A phenylalanine, set between a glycine and an aspartate, stood out in the glutamate-rich site on the target, a helix-turn-helix domain protein from Bacteroidota.

Target sequence: MERIENNSDYYIALSKIESFIARGFDNLSVKETKELETLSLLVEQFETDKYPMPMQASITDVLQNIMHEKKMNKSQLSAFLEIPNSTLSSILNGKKKINMGIAKKLHSKLHIDGNLILETV

The binder was a nanobody, numbered here sequentially along its chain, and it began as: QVQLVESGGGLVQAGGSLRLSCAASRYTLNLLSAAWFRRAPGKEREFVAAISQSGGRTYYADSVKGRFTISRDHAKNTVSLQMNSLRPEDTAVYYCAIPISIYEGELYGRADYWGQGTRVTVSA

Predicted structure:
Amino acid sequence: MERIENNSDYYIALSKIESFIARGFDNLSVKETKELETLSLLVEQFETDKYPMPMQASITDVLQNIMHEKKMNKSQLSAFLEIPNSTLSSILNGKKKINMGIAKKLHSKLHIDGNLILETV
Amino acid sequence: QVQLVESGGGLVQAGGSLRLSCAASRYTLNLLSAAWFRRAPGKEREFVAAISQSGGRTYYADSVKGRFTISRDHAKNTVSLQMNSLRPEDTAVYYCAIPISIYEGELYGRADYWGQGTRVTVSA
């Protein structure tokens, strides 16, 4: 695999990495070890490209990136999420933490990874 | 099979520091991402920190962000966790792990290889 262009490629790459690990690193040829290194870097690149903000980015940073990419303002996003505009503004300014109700809406309506949401609450 | 060996645990006073290290046989840590997890008495294993294969991306649980720093040294094939401003709630067995993916959503409890753990005790 030379590139990861979509989620299908991504999961194929993860599956190959897992198969190499399961065989044991001592049982890999020089060629297979290089392939493992390449796949690991491709996975890292895809994850970096999919989430261009730093991986330490807060949920606030993720929401701001979504608004930019989808050309939504705060009012449009708060209406889509079915939360008050003042609540969204407070979350974006770091003055209010995300509760479980808001977390469920982020996951279900924006398809934000649930584990990312849980690590920021 | 890969064997991960943690070291650097011990007893420390609150506010103190410890540096944990993880080493692997052969080149294992250089080829993949790495992570630290911990298990406090009576609790489930929880994510602490992760570092990408290249070292260019790091991840931290909110409970340790700003106090702990994960780093790696490809020349030594090691991953380290610098733990500063330690608190009694940081008391746990700390495990080095090789997760399937370091993408934030995929680190929880799913790692292909785990070490035996190193105990950290933080006294009040």
């Amino acid at each position: 695999m030379e590139r990861i262009e979509n989620n299908s490629d991504y999961y194929i790459a993860l599956s190959k990495i897992e198969s190499f690990i399961a065989r044991g690193f001592d049982n890999l040829s020089v060629k297979e070890t290089k392939e493992l290194e390449t796949l690991s870097l491709l996975v890292e690149q895809f994850e970096t490209d999919k989430y261009p903000m730093p991986m330490q980015a807060s949920i606030t940073d993720v929401l701001q990136n979504i608004m930019h990419e989808k050309k939504m303002n705060k009012s449009q996003l708060s209406a889509f999420l079915e939360i008050p505009n003042s609540t969204l503004s407070s979350i974006l300014n770091g003055k209010k933490k995300i509760n479980m109700g808001i977390a469920k809406k982020l996951h279900s309506k924006l398809h934000i990874d649930g584990n990312l949401i849980l690590e920021t609450v | 099979q890969v064997q991960l060996v943690e070291s650097g645990g011990g007893l420390v006073q609150a506010g103190g520091s410890l540096r944990l290290s993880c080493a692997a046989s052969r080149y294992t840590l250089n080829l993949l991402s790495a992570a630290w997890f911990r298990r406090a008495p009576g609790k489930e294993r929880e994510f602490v920190a992760a570092i990408s294969q290249s070292g260019g991306r790091t991840y931290y649980a909110d409970s340790v962000k700003g106090r702990f720093t994960i780093s790696r040294d490809h020349a030594k094939n090691t991953v380290s966790l610098q733990m500063n401003s330690l608190r009694p709630e940081d008391t746990a067995v700390y495990y080095c792990a090789i997760p399937i993916s370091i993408y934030e959503g995929e680190l929880y409890g799913r790692a292909d290889y785990w070490g035996q753990g190193t105990r950290v005790t933080v006294s009040a």

All structures and binding outcomes described here came from a model, and none was measured. Each design was compared with its parent, the best design up to that point.

The first replacement, E106V in CDR3, was predicted to be advantageous and was kept. The starting nanobody had no reliable placement on the target, and V106 made no consistent contact, so the contacts did not explain the gain. Removing a negative charge may have eased repulsion from the acidic site.

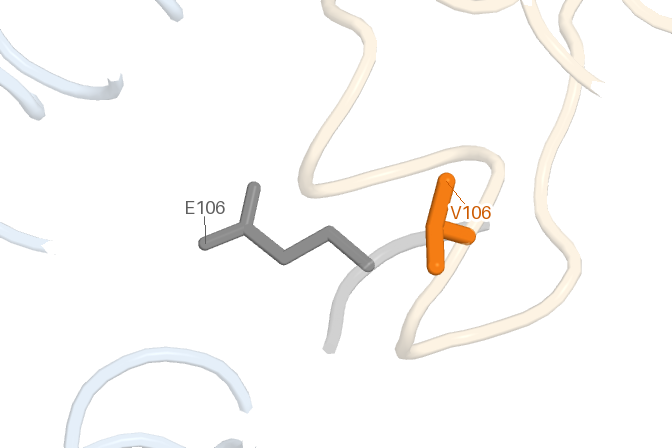
E106V, with the old binder laid onto the new pose and no target residue near enough to draw; close-ups show old side chains in gray, new ones in orange and target residues in blue. These views use one predicted model apiece and draw its polar contacts as dashes; some don't hold up in repeat predictions, and the text doesn't count them.

T28L in CDR1, with I102W and D112F in CDR3, was predicted to be tolerated without gain, leaving the parent in place. Binder positions 28 and 112 still lay against target F25 and I21, respectively. W102 added a hydrogen bond to target E47, and binder R26 reached target F25, but these extra contacts brought no net benefit.

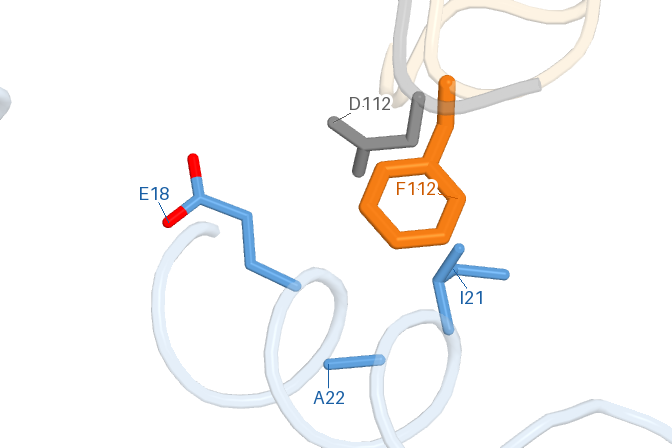
D112F beside target E18, I21 and A22.

The CDR2 replacement Q53R ranked level with the parent and was not retained. Arginine, like glutamine, rested on target S40 and L41 and made a backbone hydrogen bond to target E44. Its charge found no salt bridge.

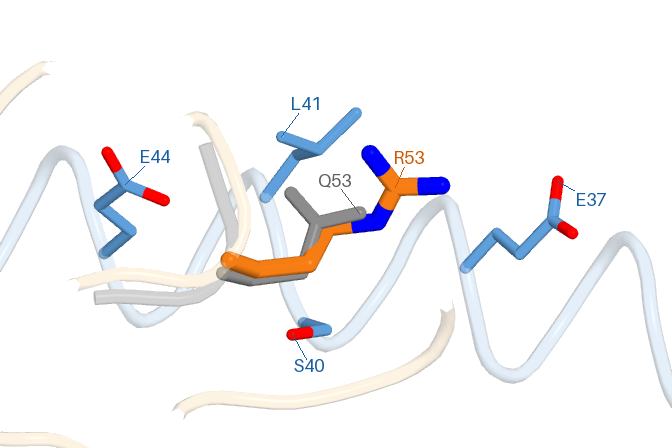
Q53R among target E37, S40, L41 and E44.

Combining Q53W with the CDR3 replacements Y103R and R110L gave a design that scored below the parent. R103 gained a salt bridge to target D61 and a hydrogen bond to target Y11. However, W53 lost the backbone bond to target E44, and L110 could not keep the salt bridge to target E69. These losses may have outweighed the gains.

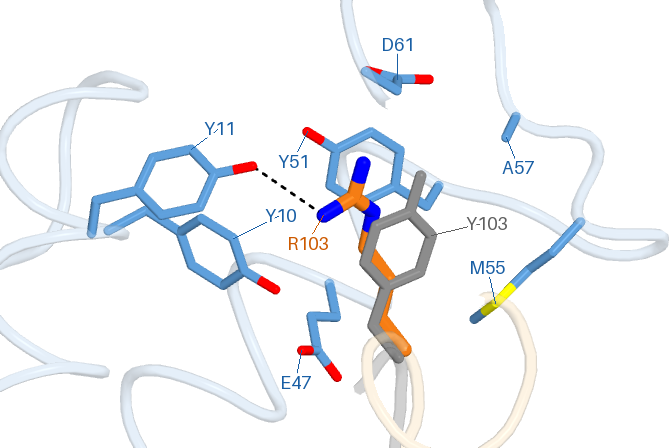
Y103R near target Y11, E47, Y51, M55 and D61.

With Y103S and Y108D in CDR3, the nanobody was less likely to bind, by the model, which could no longer place it reliably. In the parent, Y103 had lain against target E47, Y51 and M55, while Y108 touched target N65 and hydrogen-bonded to the backbone of target D61. Short polar side chains probably could not cover the same surface.

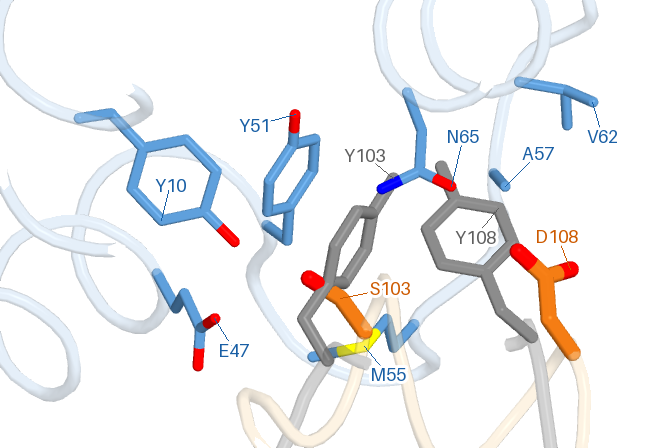
Y103S and Y108D laid onto the parent's pose, near target E47, Y51, M55 and N65.

The CDR3 pair I100P and Y103R ranked better and was carried forward. Proline kept only target E18 of the L14, I17 and E18 patch that isoleucine had covered. R103 preserved the tyrosine's contacts and added a salt bridge to target D61, while binder L107 gained target Q56. Arginine plausibly suited this position because its long stem could pack while its tip paired with a carboxylate, although neither replacement was tested alone.

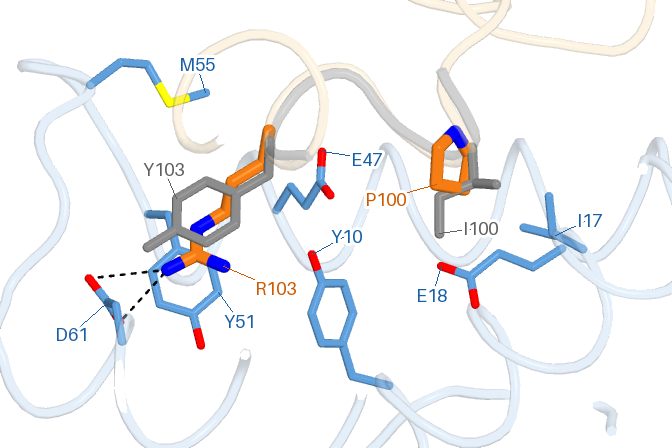
I100P and Y103R with target I17, E18, E47, Y51, M55 and D61.

A design carrying L32M in CDR1, S54T in CDR2 and G109Q in CDR3 scored above the parent and succeeded it. M32 stayed on target I21 and L36 but exchanged F25 for I17. T54 kept serine's hydrogen bonds to target E44 and also packed against it, presumably through its extra methyl group. Q109 had no lasting contact, and binder Q53 moved off target S40. The credit could not be divided among the replacements.

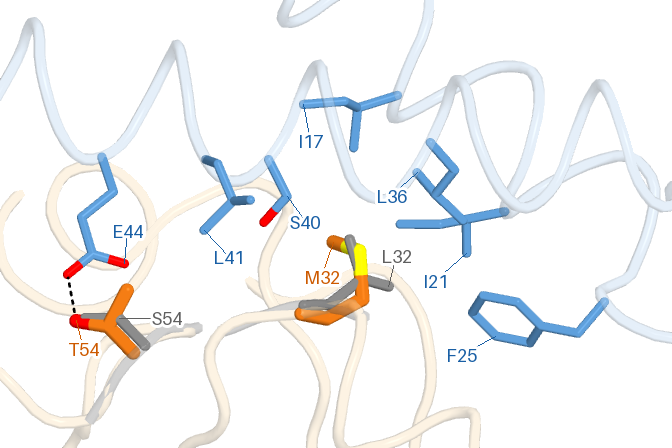
L32M and S54T with target I17, I21, F25, L36 and E44.

S101L and Y108S, both in CDR3, were together predicted to be severely damaging, and no dependable pose remained. Leucine lacked the hydroxyl of S101, which had hydrogen-bonded to target E47, and serine was probably too short to stand in for Y108 at target D61 and N65.

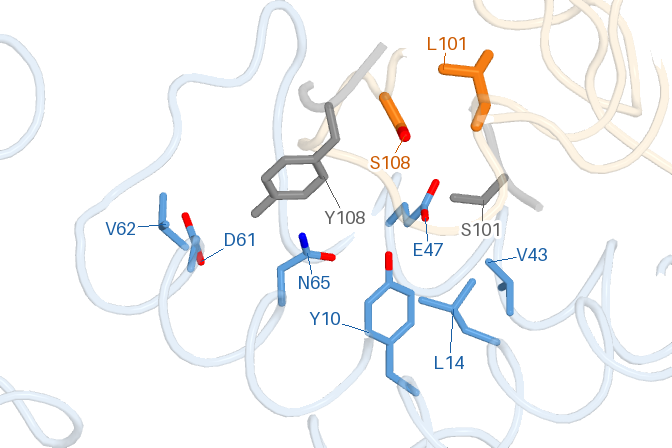
S101L and Y108S laid onto the parent's pose, near target E47, D61 and N65.

Y108D alone ranked far worse than the parent. The aspartate held no contact with the target, and the disturbance spread: binder R103 lost its salt bridge to target D61, and binder L107 left target M55 and Q56. New hydrogen bonds from binder Q53 did not compensate. The tyrosine apparently helped to position the surrounding loop.

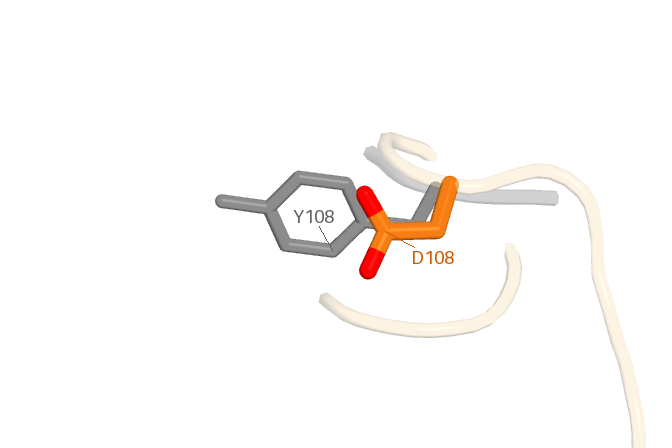
Y108D, with the old binder laid onto the new pose and no target residue close enough to draw.

L31R in CDR1 made binding much less likely, by the model. Arginine retained the contacts with target E37 and S40 and even formed a salt bridge to E37. Elsewhere, though, binder R26 lost its salt bridge to target D26, binder M32 left target I17, and binder Y108 lost its bond to target D61. Accommodating the longer side chain may have shifted the whole interface.

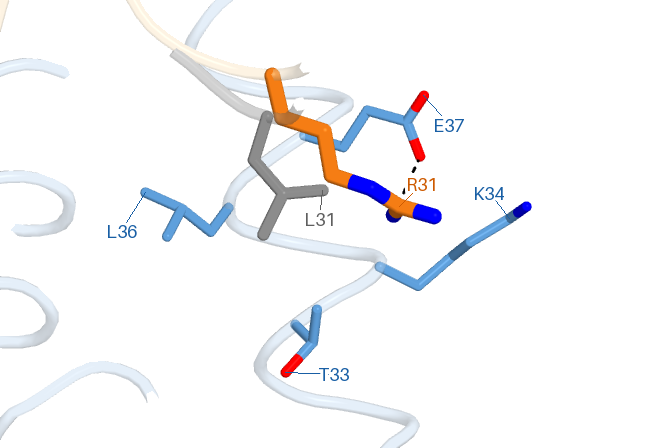
L31R beside target T33, K34, L36 and E37.

S52H and T58M in CDR2, together with R103V in CDR3, scored far below the parent and left the placement uncertain. S52 had hydrogen-bonded to target E44 and R103 had paired with target D61, whereas T58 had only grazed target M53. Loss of those polar links was a plausible cause, though it was not isolated.

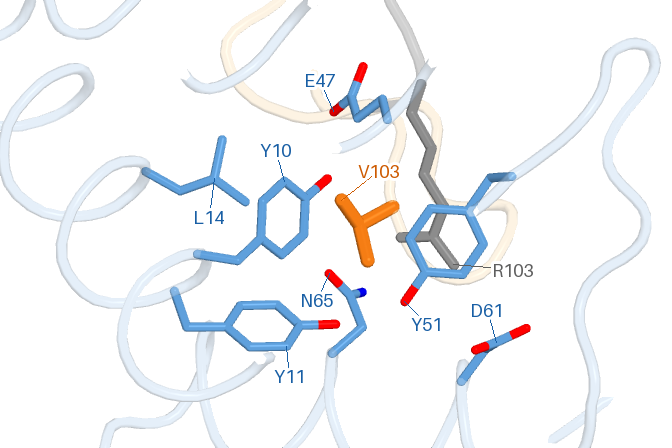
R103V laid onto the parent's pose, near target Y11, E47, Y51 and D61.

The CDR3 replacement I102F was predicted to be advantageous, and this design became the parent. Phenylalanine, like isoleucine, only brushed target E47, so local contacts offered no explanation. Farther away, binder Y113 gained target I21 and binder M32 lost target I17, suggesting a small adjustment of the pose.

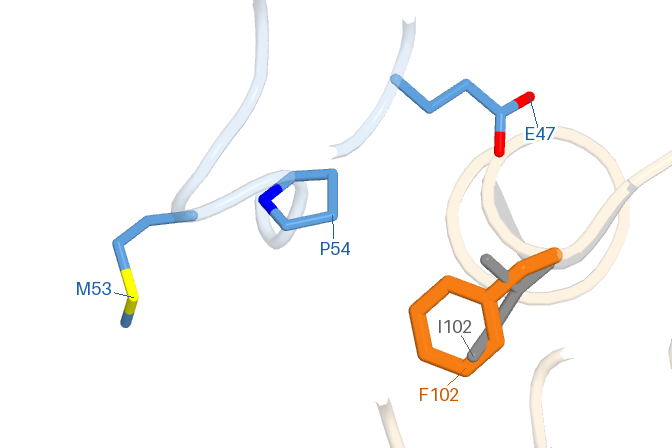
I102F near target E47, M53 and P54.

With I98Y, P99Y and Y113L in CDR3, the design ranked worse. Neither new tyrosine held a contact, whereas I98 had rested on target F25 and P99 had skimmed target I21. L113 kept target I21 but lost F25, and binder V2 lost its backbone bond to target D26. Although binder L29 moved onto target F25, the original packing around that ring seemed preferable.

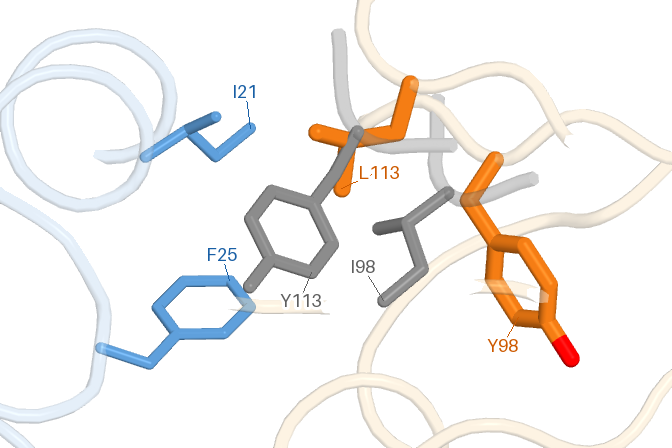
I98Y and Y113L beside target I21 and F25.

Y108V scored below the parent. Valine gave up the contacts with target D61 and N65 for a faint touch on target E69, and binder L107 lost target Q56. Hydrophobic character alone appeared insufficient here.

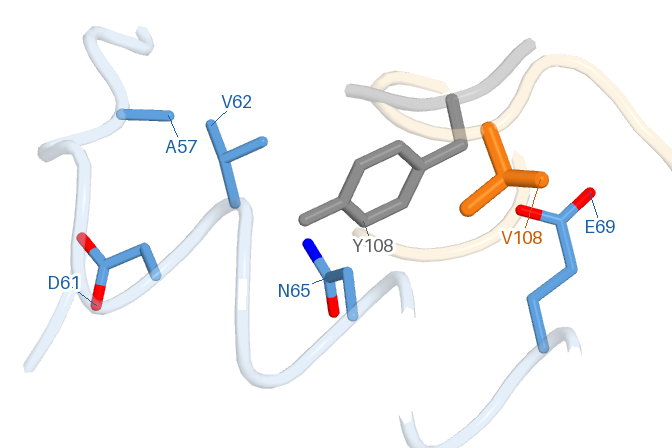
Y108V near target D61, V62, N65 and E69.

Next door in CDR3, L107M was predicted to be tolerated, with no advantage, and the parent stood. Methionine stayed against target A57 but not Q56, suggesting that the Q56 contact mattered little by itself.

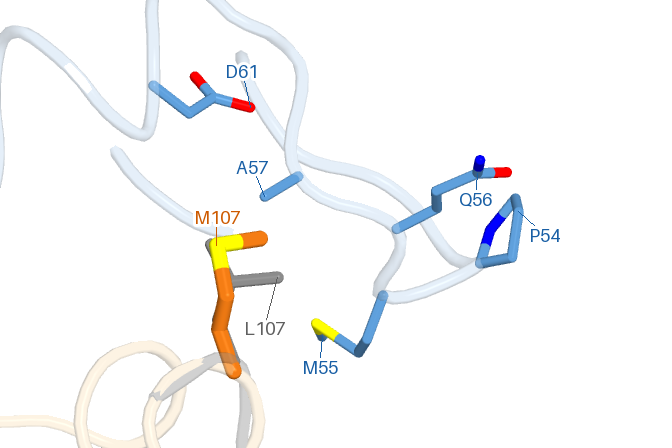
L107M beside target M55, Q56 and A57.

Y108A was predicted to be damaging. Alanine scarcely reached target N65 and made no bond to target D61. Binder L107 again lost target Q56, and moving binder E104 away from the like charge of target E18 did not make up the deficit. As with aspartate and valine, the likely shortcoming was the absence of tyrosine's long, hydroxyl-tipped ring.

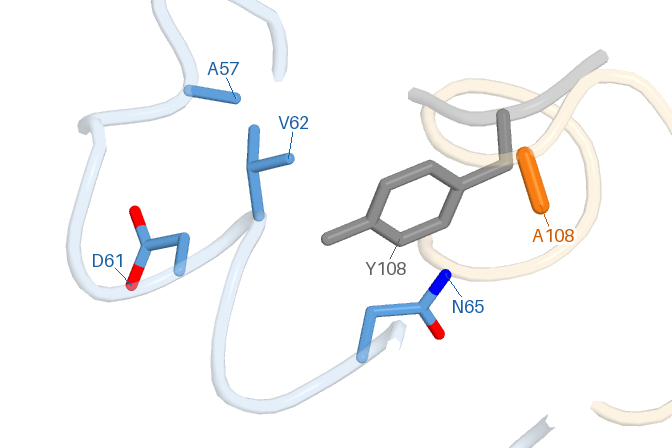
Y108A near target A57, D61, V62 and N65.

The best design overall carried L32M, S54T, I100P, I102F, Y103R, E106V and G109Q. It ranked far better than the start and had a confidently predicted interface.

Final sequence: QVQLVESGGGLVQAGGSLRLSCAASRYTLNLMSAAWFRRAPGKEREFVAAISQTGGRTYYADSVKGRFTISRDHAKNTVSLQMNSLRPEDTAVYYCAIPPSFREGVLYQRADYWGQGTRVTVSA

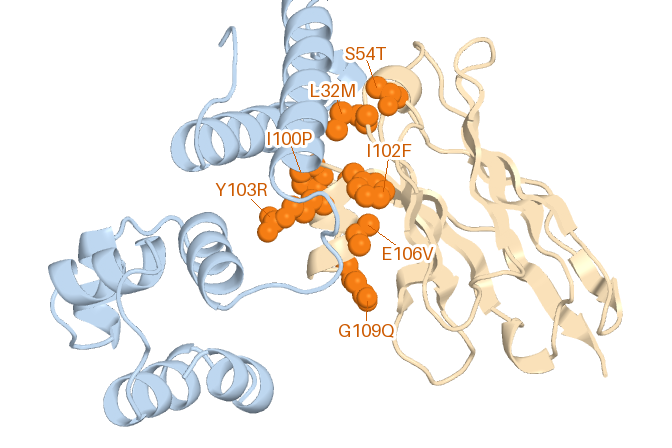
The final complex, with the target pale blue, the binder pale orange and the side chains that differ from the start as orange spheres.

Taken together, the predictions favored a binder that met this target's acidic residues with well-placed hydroxyls and arginines. Binder S52 and T54 bonded to target E44, and binder S101 to target E47. Binder R26, R103 and R110 paired with target D26, D61, and E18 and E69, respectively. The target's hydrophobic patch of I21, F25 and L36 was covered by nonpolar or aromatic side chains, including binder V2, M32, I98 and Y113.

The clearest single preferences in the binder were tyrosine at 108, leucine over arginine at 31, phenylalanine over isoleucine at 102, and valine over glutamate at 106. Position 53 accepted arginine, and 107 accepted methionine. The predictions disfavored shortening Y108, especially to an acid, and, on the weaker evidence of combined replacements, removing the polar links at 52, 101, 103 and 110 or disturbing the packing around target F25. A new salt bridge was not enough to improve a design when established contacts were lost along with it.